# Mutating a nanobody against a Terrybacteria Smr domain-containing protein

The target was an Smr domain-containing protein from Candidatus Terrybacteria, possibly just one domain of it.

Target sequence: MAITKAEILGRLTQDQEAAASALEATIDAEIRRNYVGRELVVTISHWPHERIRQELERRYREAGWILSFHSDQRDGSWITVS

Starting nanobody, numbered sequentially along the chain: QVQLQESGGGLVQAGGSLRLSCAASGRILIVLSMGWYRQAPGKERELVATINFFGRTDYADSVRGRFTIARDNAKNTVYLQMNSLNPEDTAVYYCNASALVDGRPSSDDYWGQGTQVTVSS

Predicted complex (target, then binder):
């Protein structure tokens, strides 16, 4: 039974899941601390793998949030949460 | 909507030191990067130093080892310690910040009005 391309592309590795969970904890803490009905910005030290970004966008959308990931050579990387 | 206020410029003898400060204020969600640029008479504005939110720095070759950039994220303030100044450092120094502001989806650059640094021989 061959594993489909979609199944492989949809699954995080163990290391990717650990990274996603750590970033999720950071985002949740920022929301609890600072959300007052206005967009939040979370700075991140590393640009996450595309699969991690897509998975977190999905998880937060299911929870009622919109995440957007941004990066710039000078400015680093950040997430907007609304 | 973002105001950058420079201070610390002035006249100094060659070999001397100055410390520039720049504070950002206004409707700021976050200041991502801050930095210093300079423009001498008859020359184009050039990068001096930048620092991002996590403290990663970049320096122009002409100032490396003599100038140190630092920031205080809680105050949205950047500093430039300038040591071993020489007359070629004479210029107007401009503070720059890349910031996200309330109601905008992307970052923009903001600039101070500039502070004069004059190094006499």
């Amino acid at each position: 039974m061959a594993i489909t391309k979609a199944e492989i592309l949809g699954r995080l590795t163990q290391d990717q899941e650990a990274a996603a969970s750590a970033l999720e904890a950071t985002i949740d803490a920022e929301i609890r601390r600072n959300y007052v009905g206005r967009e939040l910005v979370v700075t991140i030290s590393h640009w996450p793998h595309e699969r991690i970004r897509q998975e977190l966008e999905r998880r937060y959308r299911e929870a009622g949030w919109i995440l957007s990931f941004h990066s710039d050579q000078r400015d680093g990387s950040w997430i907007t949460v609304s | 909507q973002v105001q950058l206020q420079e201070s610390g410029g002035g006249l100094v003898q060659a070999g001397g030191s100055l410390r520039l400060s720049c504070a950002a204020s206004g409707r700021i969600l976050i200041v991502l990067s801050m930095g210093w640029y300079r423009q001498a008479p008859g020359k184009e504005r050039e990068l001096v130093a930048t620092i991002n939110f996590f403290g990663r720095t970049d320096y122009a070759d002409s100032v490396r080892g003599r100038f140190t950039i630092a920031r205080d994220n809680a105050k949205n303030t950047v500093y430039l310690q300038m040591n071993s100044l020489n007359p070629e450092d004479t210029a107007v120094y401009y503070c720059n910040a890349s910031a996200l502001v309330d109601g905008r989806p992307s970052s923009d650059d903001y600039w101070g009005q500039g502070t004069q640094v004059t190094v006499s021989s």

All structures and binding effects described here came from computation, and none was measured.

## 1. L29->M and S98->N

With L29->M in CDR1 and S98->N in CDR3, the first candidate was predicted to bind more weakly than the starting nanobody. Neither molecule could be placed on the target reliably, so there were no trustworthy contacts to explain the difference. The starting sequence remained the running best.

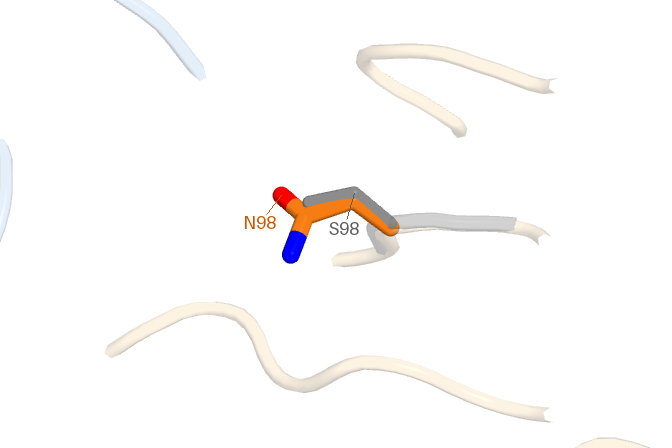
S98->N, with the starting binder laid onto the candidate's pose and no target residue near enough to draw; close-ups show old side chains in gray, new ones in orange and target residues in blue. Only one of the repeated predictions is pictured each time, with dashes for its possible hydrogen bonds; the text counts only contacts that most of the models share.

## 2. F54->L

Predicted affinity was higher with F54->L in CDR2. The nanobody now took up a well-defined position, with L54 resting against the target's S45. The phenylalanine's contacts were unknown, so it is only a guess that its rigid ring had been awkward to fit there. This candidate became the running best.

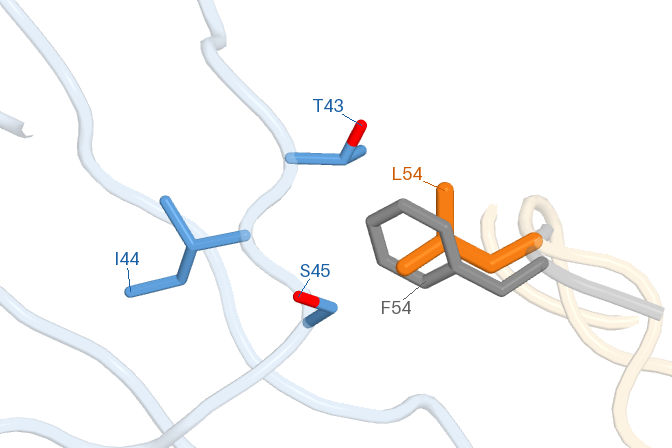
F54->L beside target residues T43, I44 and S45.

## 3. L29->F and I30->R

Two CDR1 mutations, L29->F and I30->R, made the modelled interaction much weaker. In the running best, L29 grazed the target's loop residues R38 and E39, while I30 packed against V41 on a target strand. The candidate had no dependable binding position. Putting a charged arginine against a nonpolar valine was a plausible cause, but the larger ring at 29 could also have contributed. Both mutations were dropped.

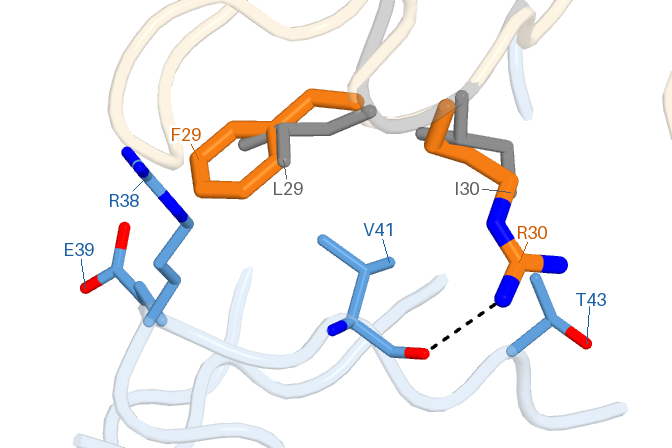
L29->F and I30->R with target residues R38, E39, V41 and T43.

## 4. L32->F and N96->H

This candidate combined L32->F in CDR1 with N96->H in CDR3 and was predicted to bind far worse. L32 had lain against the target's D75 and W78, and N96 had hydrogen-bonded to the target's R74. With both replaced, the placement became uncertain. Either ring may have been too bulky for its site, and the pair was discarded.

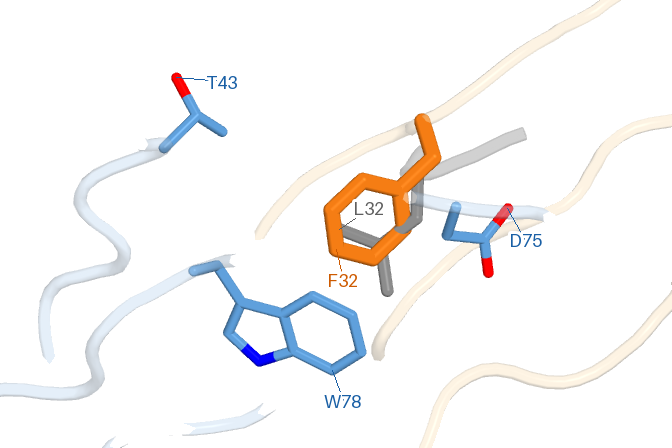
L32->F near target residues T43, D75 and W78.

## 5. L100->Q

Predicted affinity was lower after L100->Q in CDR3. The leucine had packed against the target's V41 and W78, a hydrophobic patch on its strands, whereas the glutamine version gave no reliable complex. A polar amide was probably a poor cover for that patch, since burying it means giving up hydrogen bonds to water. The running best kept L100.

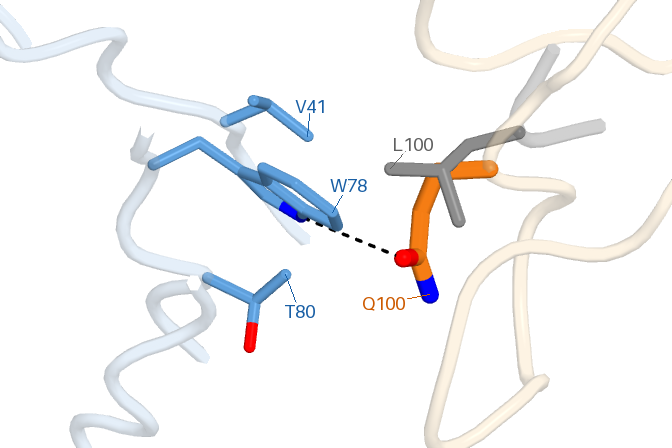
L100->Q with target residues V41, W78 and T80.

## 6. I30->F

The modelled interaction got stronger with I30->F in CDR1. Isoleucine had reached only V41 on the target, while phenylalanine covered both V41 and T43. These two side chains lie next to each other on one face of a strand, and the broad ring likely buried more of their surface. The binder's S33 lost its packing against the target's D75, but the candidate still took over as the running best.

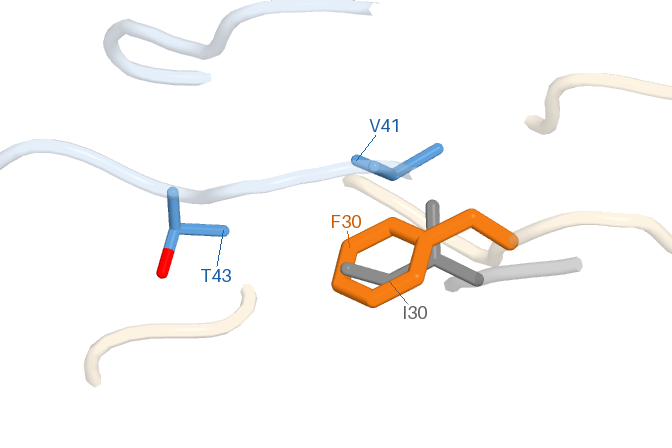
I30->F next to target residues V41 and T43.

## 7. S33->N

A single CDR1 mutation, S33->N, gave a candidate predicted to bind much more weakly. The serine had packed against the target's R74 and hydrogen-bonded to both the R74 backbone and D75. With asparagine, no convincing binding position was found. Asparagine can also form hydrogen bonds, so the likely trouble was its greater size and different geometry in a tight space. S33 stayed.

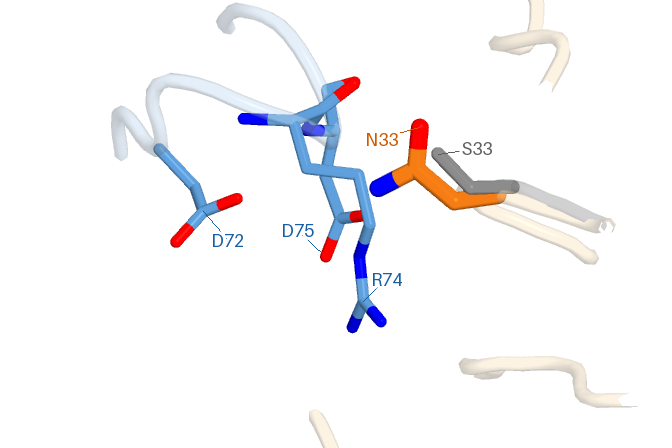
S33->N, with the candidate laid onto the earlier design's pose, near target residues D72, R74 and D75.

## 8. R104->K

Predicted affinity was essentially unchanged by R104->K in CDR3. Neither side chain made a consistent contact with the target, and the swap preserved the positive charge, so there was little for it to alter. The running best kept its arginine.

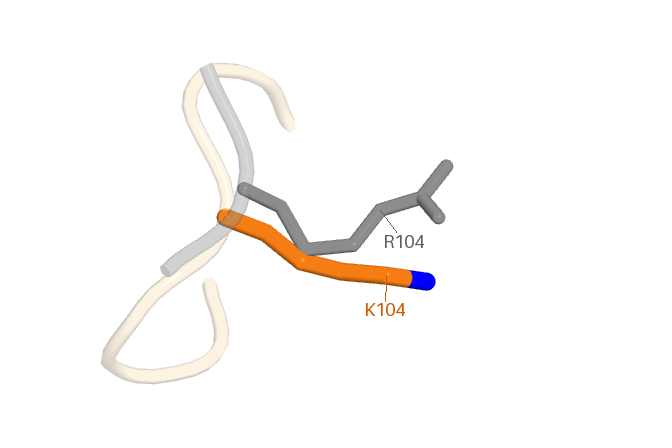
R104->K, with no target residue close enough to be drawn.

## 9. S33->Y and D109->G

Pairing S33->Y in CDR1 with D109->G in CDR3 left the modelled interaction far weaker. S33 had hydrogen-bonded to the target's R74 backbone and D75, and D109 had formed a salt bridge with R74. The candidate could not be positioned with any certainty. Tyrosine probably crowded the serine's site, and glycine had no charge to offer the arginine, but their separate costs were unknown. Neither was kept.

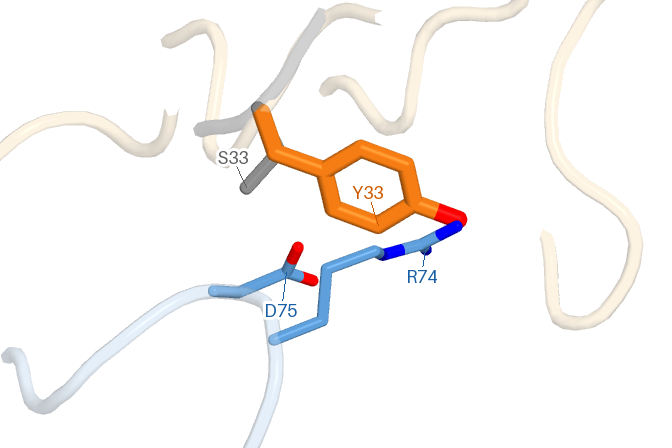
S33->Y, with the candidate laid onto the earlier design's pose, beside target residues R74 and D75.

## 10. F53->Y, L54->E and L100->Y

With F53->Y and L54->E in CDR2 and L100->Y in CDR3, the nanobody was predicted to bind more tightly. Y100 kept the leucine's packing against the target's V41 and W78, extended it to T80 and added a hydrogen bond to W78. Unlike the earlier glutamine, tyrosine offered a polar group along with a large nonpolar face.

Y53 sat against the target's T43, as F53 had. L54 had by now been only brushing the target's I44, and E54 made similarly light contact with T43, I44 and S45. Elsewhere, the binder's L29 lost packing against the target's V41. The contacts changed most at position 100, but no candidate tested these mutations separately, so the gain belonged to the set. All three entered the running best.

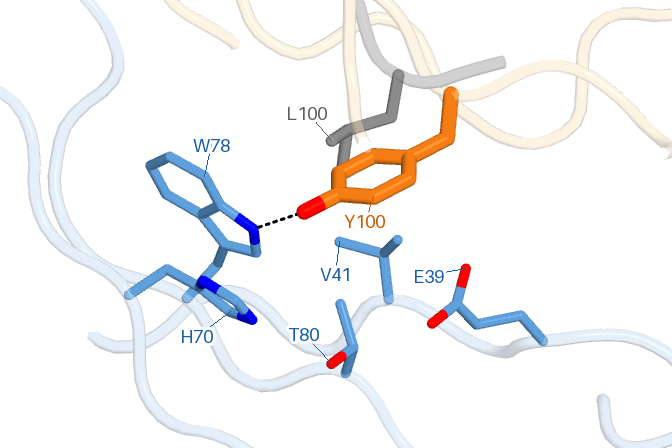
L100->Y among target residues E39, V41, H70, W78 and T80.

## 11. F30->V and N96->G

Predicted affinity was much lower with F30->V in CDR1 and N96->G in CDR3. F30 had spanned the target's V41 and T43, while N96 at this stage only skimmed the target's R74. The candidate lacked a credible binding position. Valine was probably too short to replace the ring, although glycine may also have loosened the base of CDR3. The running best was left as it was.

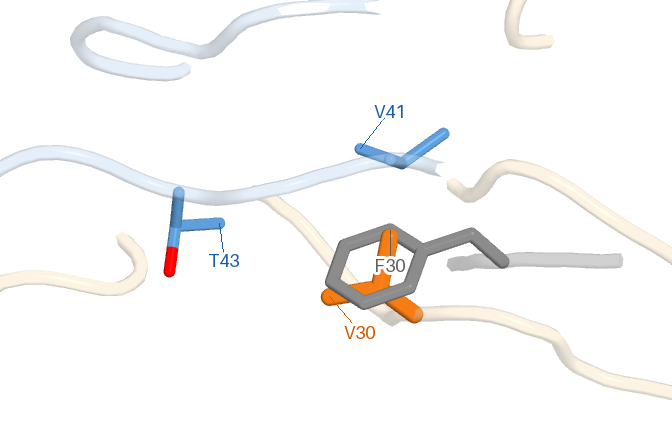
F30->V with target residues V41 and T43.

## 12. N52->H

The nanobody was predicted to bind about equally well with N52->H in CDR2. Histidine kept the asparagine's packing against the target's D75 and added a hydrogen bond to that residue's backbone. Meanwhile, the binder's S33 lost its hydrogen bond to the backbone of the target's R74. The gain and loss may simply have cancelled, and the mutation was not adopted.

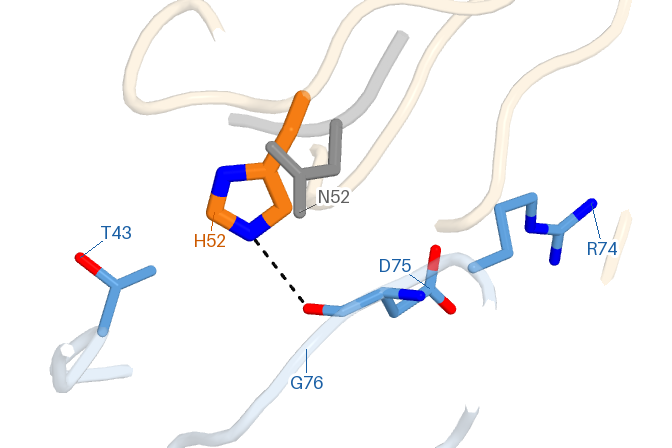
N52->H near target residues T43, R74, D75 and G76.

## 13. S98->I and D109->P

The modelled interaction got much weaker when S98->I and D109->P were made together in CDR3. S98 had hydrogen-bonded to the target's R74 and D75, and D109 had supplied the salt bridge to R74. Neither new side chain could make such bonds, and proline may also have distorted the loop. With no reliable complex to inspect, those explanations remained tentative. Both mutations were set aside.

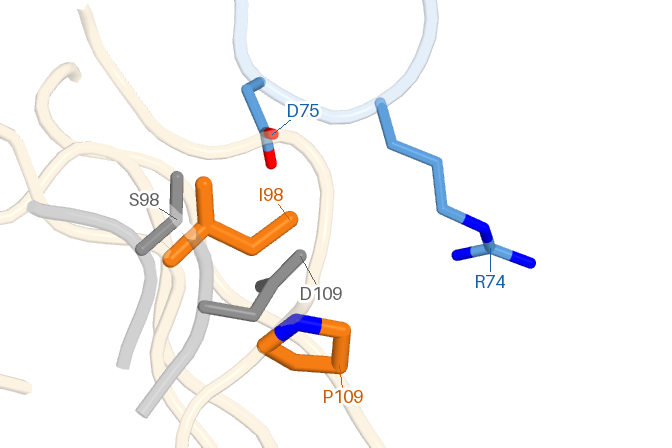
S98->I and D109->P with target residues R74 and D75.

## 14. F30->I

Reverting CDR1 with F30->I gave a candidate predicted to bind worse. Isoleucine still touched the target's V41 but no longer reached T43. The binder's S33 regained packing against the target's D75, while its L29 lost packing against the target's R38. This mirrored candidate 6 in a different background and supported the idea that the ring's wider coverage mattered. F30 was retained.

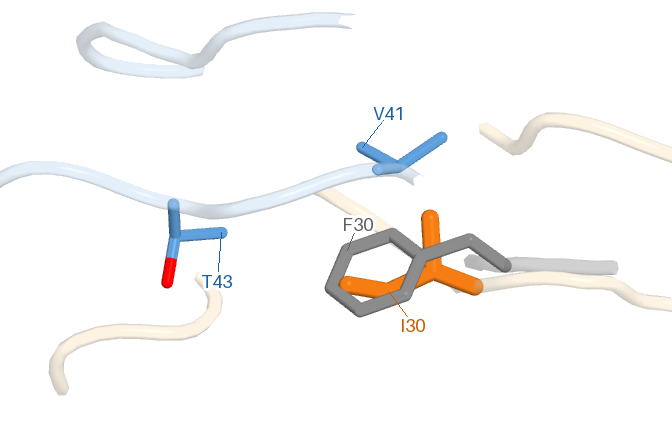
F30->I alongside target residues V41 and T43.

## 15. N52->Q and R104->K

The candidate carrying N52->Q in CDR2 and R104->K in CDR3 was predicted to bind better. N52 had only packed against the target's D75. Q52, one methylene longer, packed against both R74 and D75 and hydrogen-bonded to the backbone of the target's loop at Q73 and R74.

The neighbouring binder residues adjusted. S33 gave up its packing and backbone hydrogen bond with the target's R74 but gained packing against D75, and S98 lost its hydrogen bond to R74. Position 104 only grazed the target's E39, whether as arginine or lysine. Since R104->K alone had been neutral in an earlier background, glutamine's longer reach was the likelier source of the gain. Both mutations joined the running best.

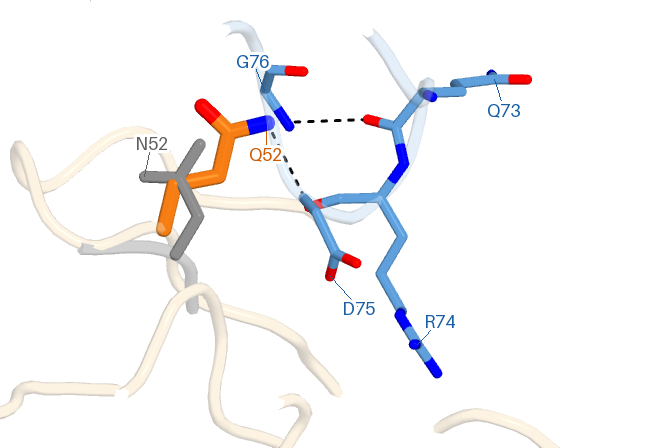
N52->Q with target residues Q73, R74, D75 and G76.

## 16. S33->V

With S33->V in CDR1, predicted affinity was far lower. The serine had still been packing against the target's D75 and hydrogen-bonding to it, whereas the valine version had no well-defined placement. Valine lacks the hydroxyl and would put a branched, nonpolar group beside a carboxylate. Together with the asparagine and tyrosine results, this suggested that the site needed a side chain both small and polar. The running best kept S33.

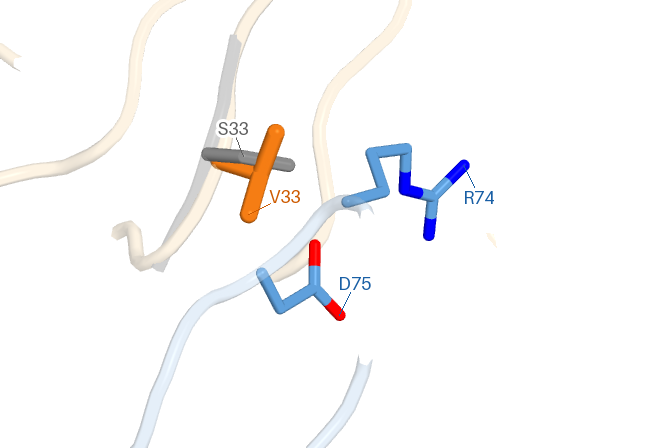
S33->V, with the candidate laid onto the earlier design's pose, next to target residues R74 and D75.

## The best design and what the predictions favor

The best design overall was candidate 15: QVQLQESGGGLVQAGGSLRLSCAASGRILFVLSMGWYRQAPGKERELVATIQYEGRTDYADSVRGRFTIARDNAKNTVYLQMNSLNPEDTAVYYCNASAYVDGKPSSDDYWGQGTQVTVSS

It carried I30->F, N52->Q, F53->Y, L54->E, L100->Y and R104->K. It was predicted to bind far more tightly than the starting nanobody, and its interface was modelled with confidence.

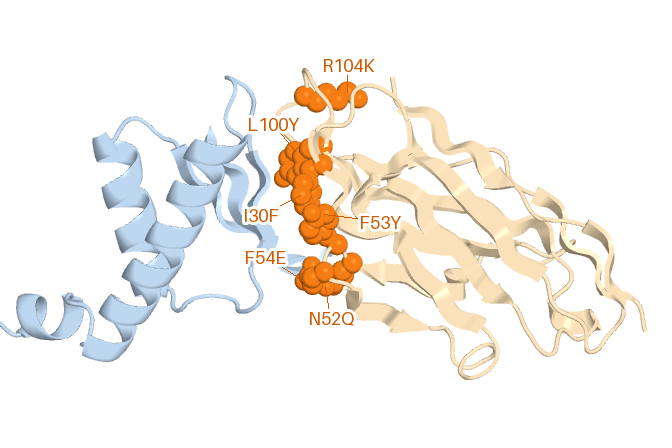
The whole final complex, with the target in pale blue, the binder in pale orange and the side chains that differ from the start as orange spheres.

On the target's strand surface of V41, T43, W78 and T80, the predictions favored broad, largely nonpolar side chains. The binder's F30, Y53 and Y100 covered this area, with L32 against the target's W78 and D75. The evidence for a ring was clearest at position 30. At the margins, the binder's L29 and D102 met the target's R38 through packing and a salt bridge, while positions 54 and 104 accepted more than one side chain.

Around the target's Q73, R74 and D75, the predictions favored polar groups of the right length. The binder's S33 and S98 hydrogen-bonded to D75, Q52 reached the loop backbone, T50 packed against R74, and D109 paired with its charge.

The predictions argued against anything larger or less polar than serine at binder position 33, a smaller side chain at 30, and trading the nonpolar surface at 100 for an amide. Replacing L32, N96, S98 or D109 also looked risky, though each was only ever changed alongside another mutation.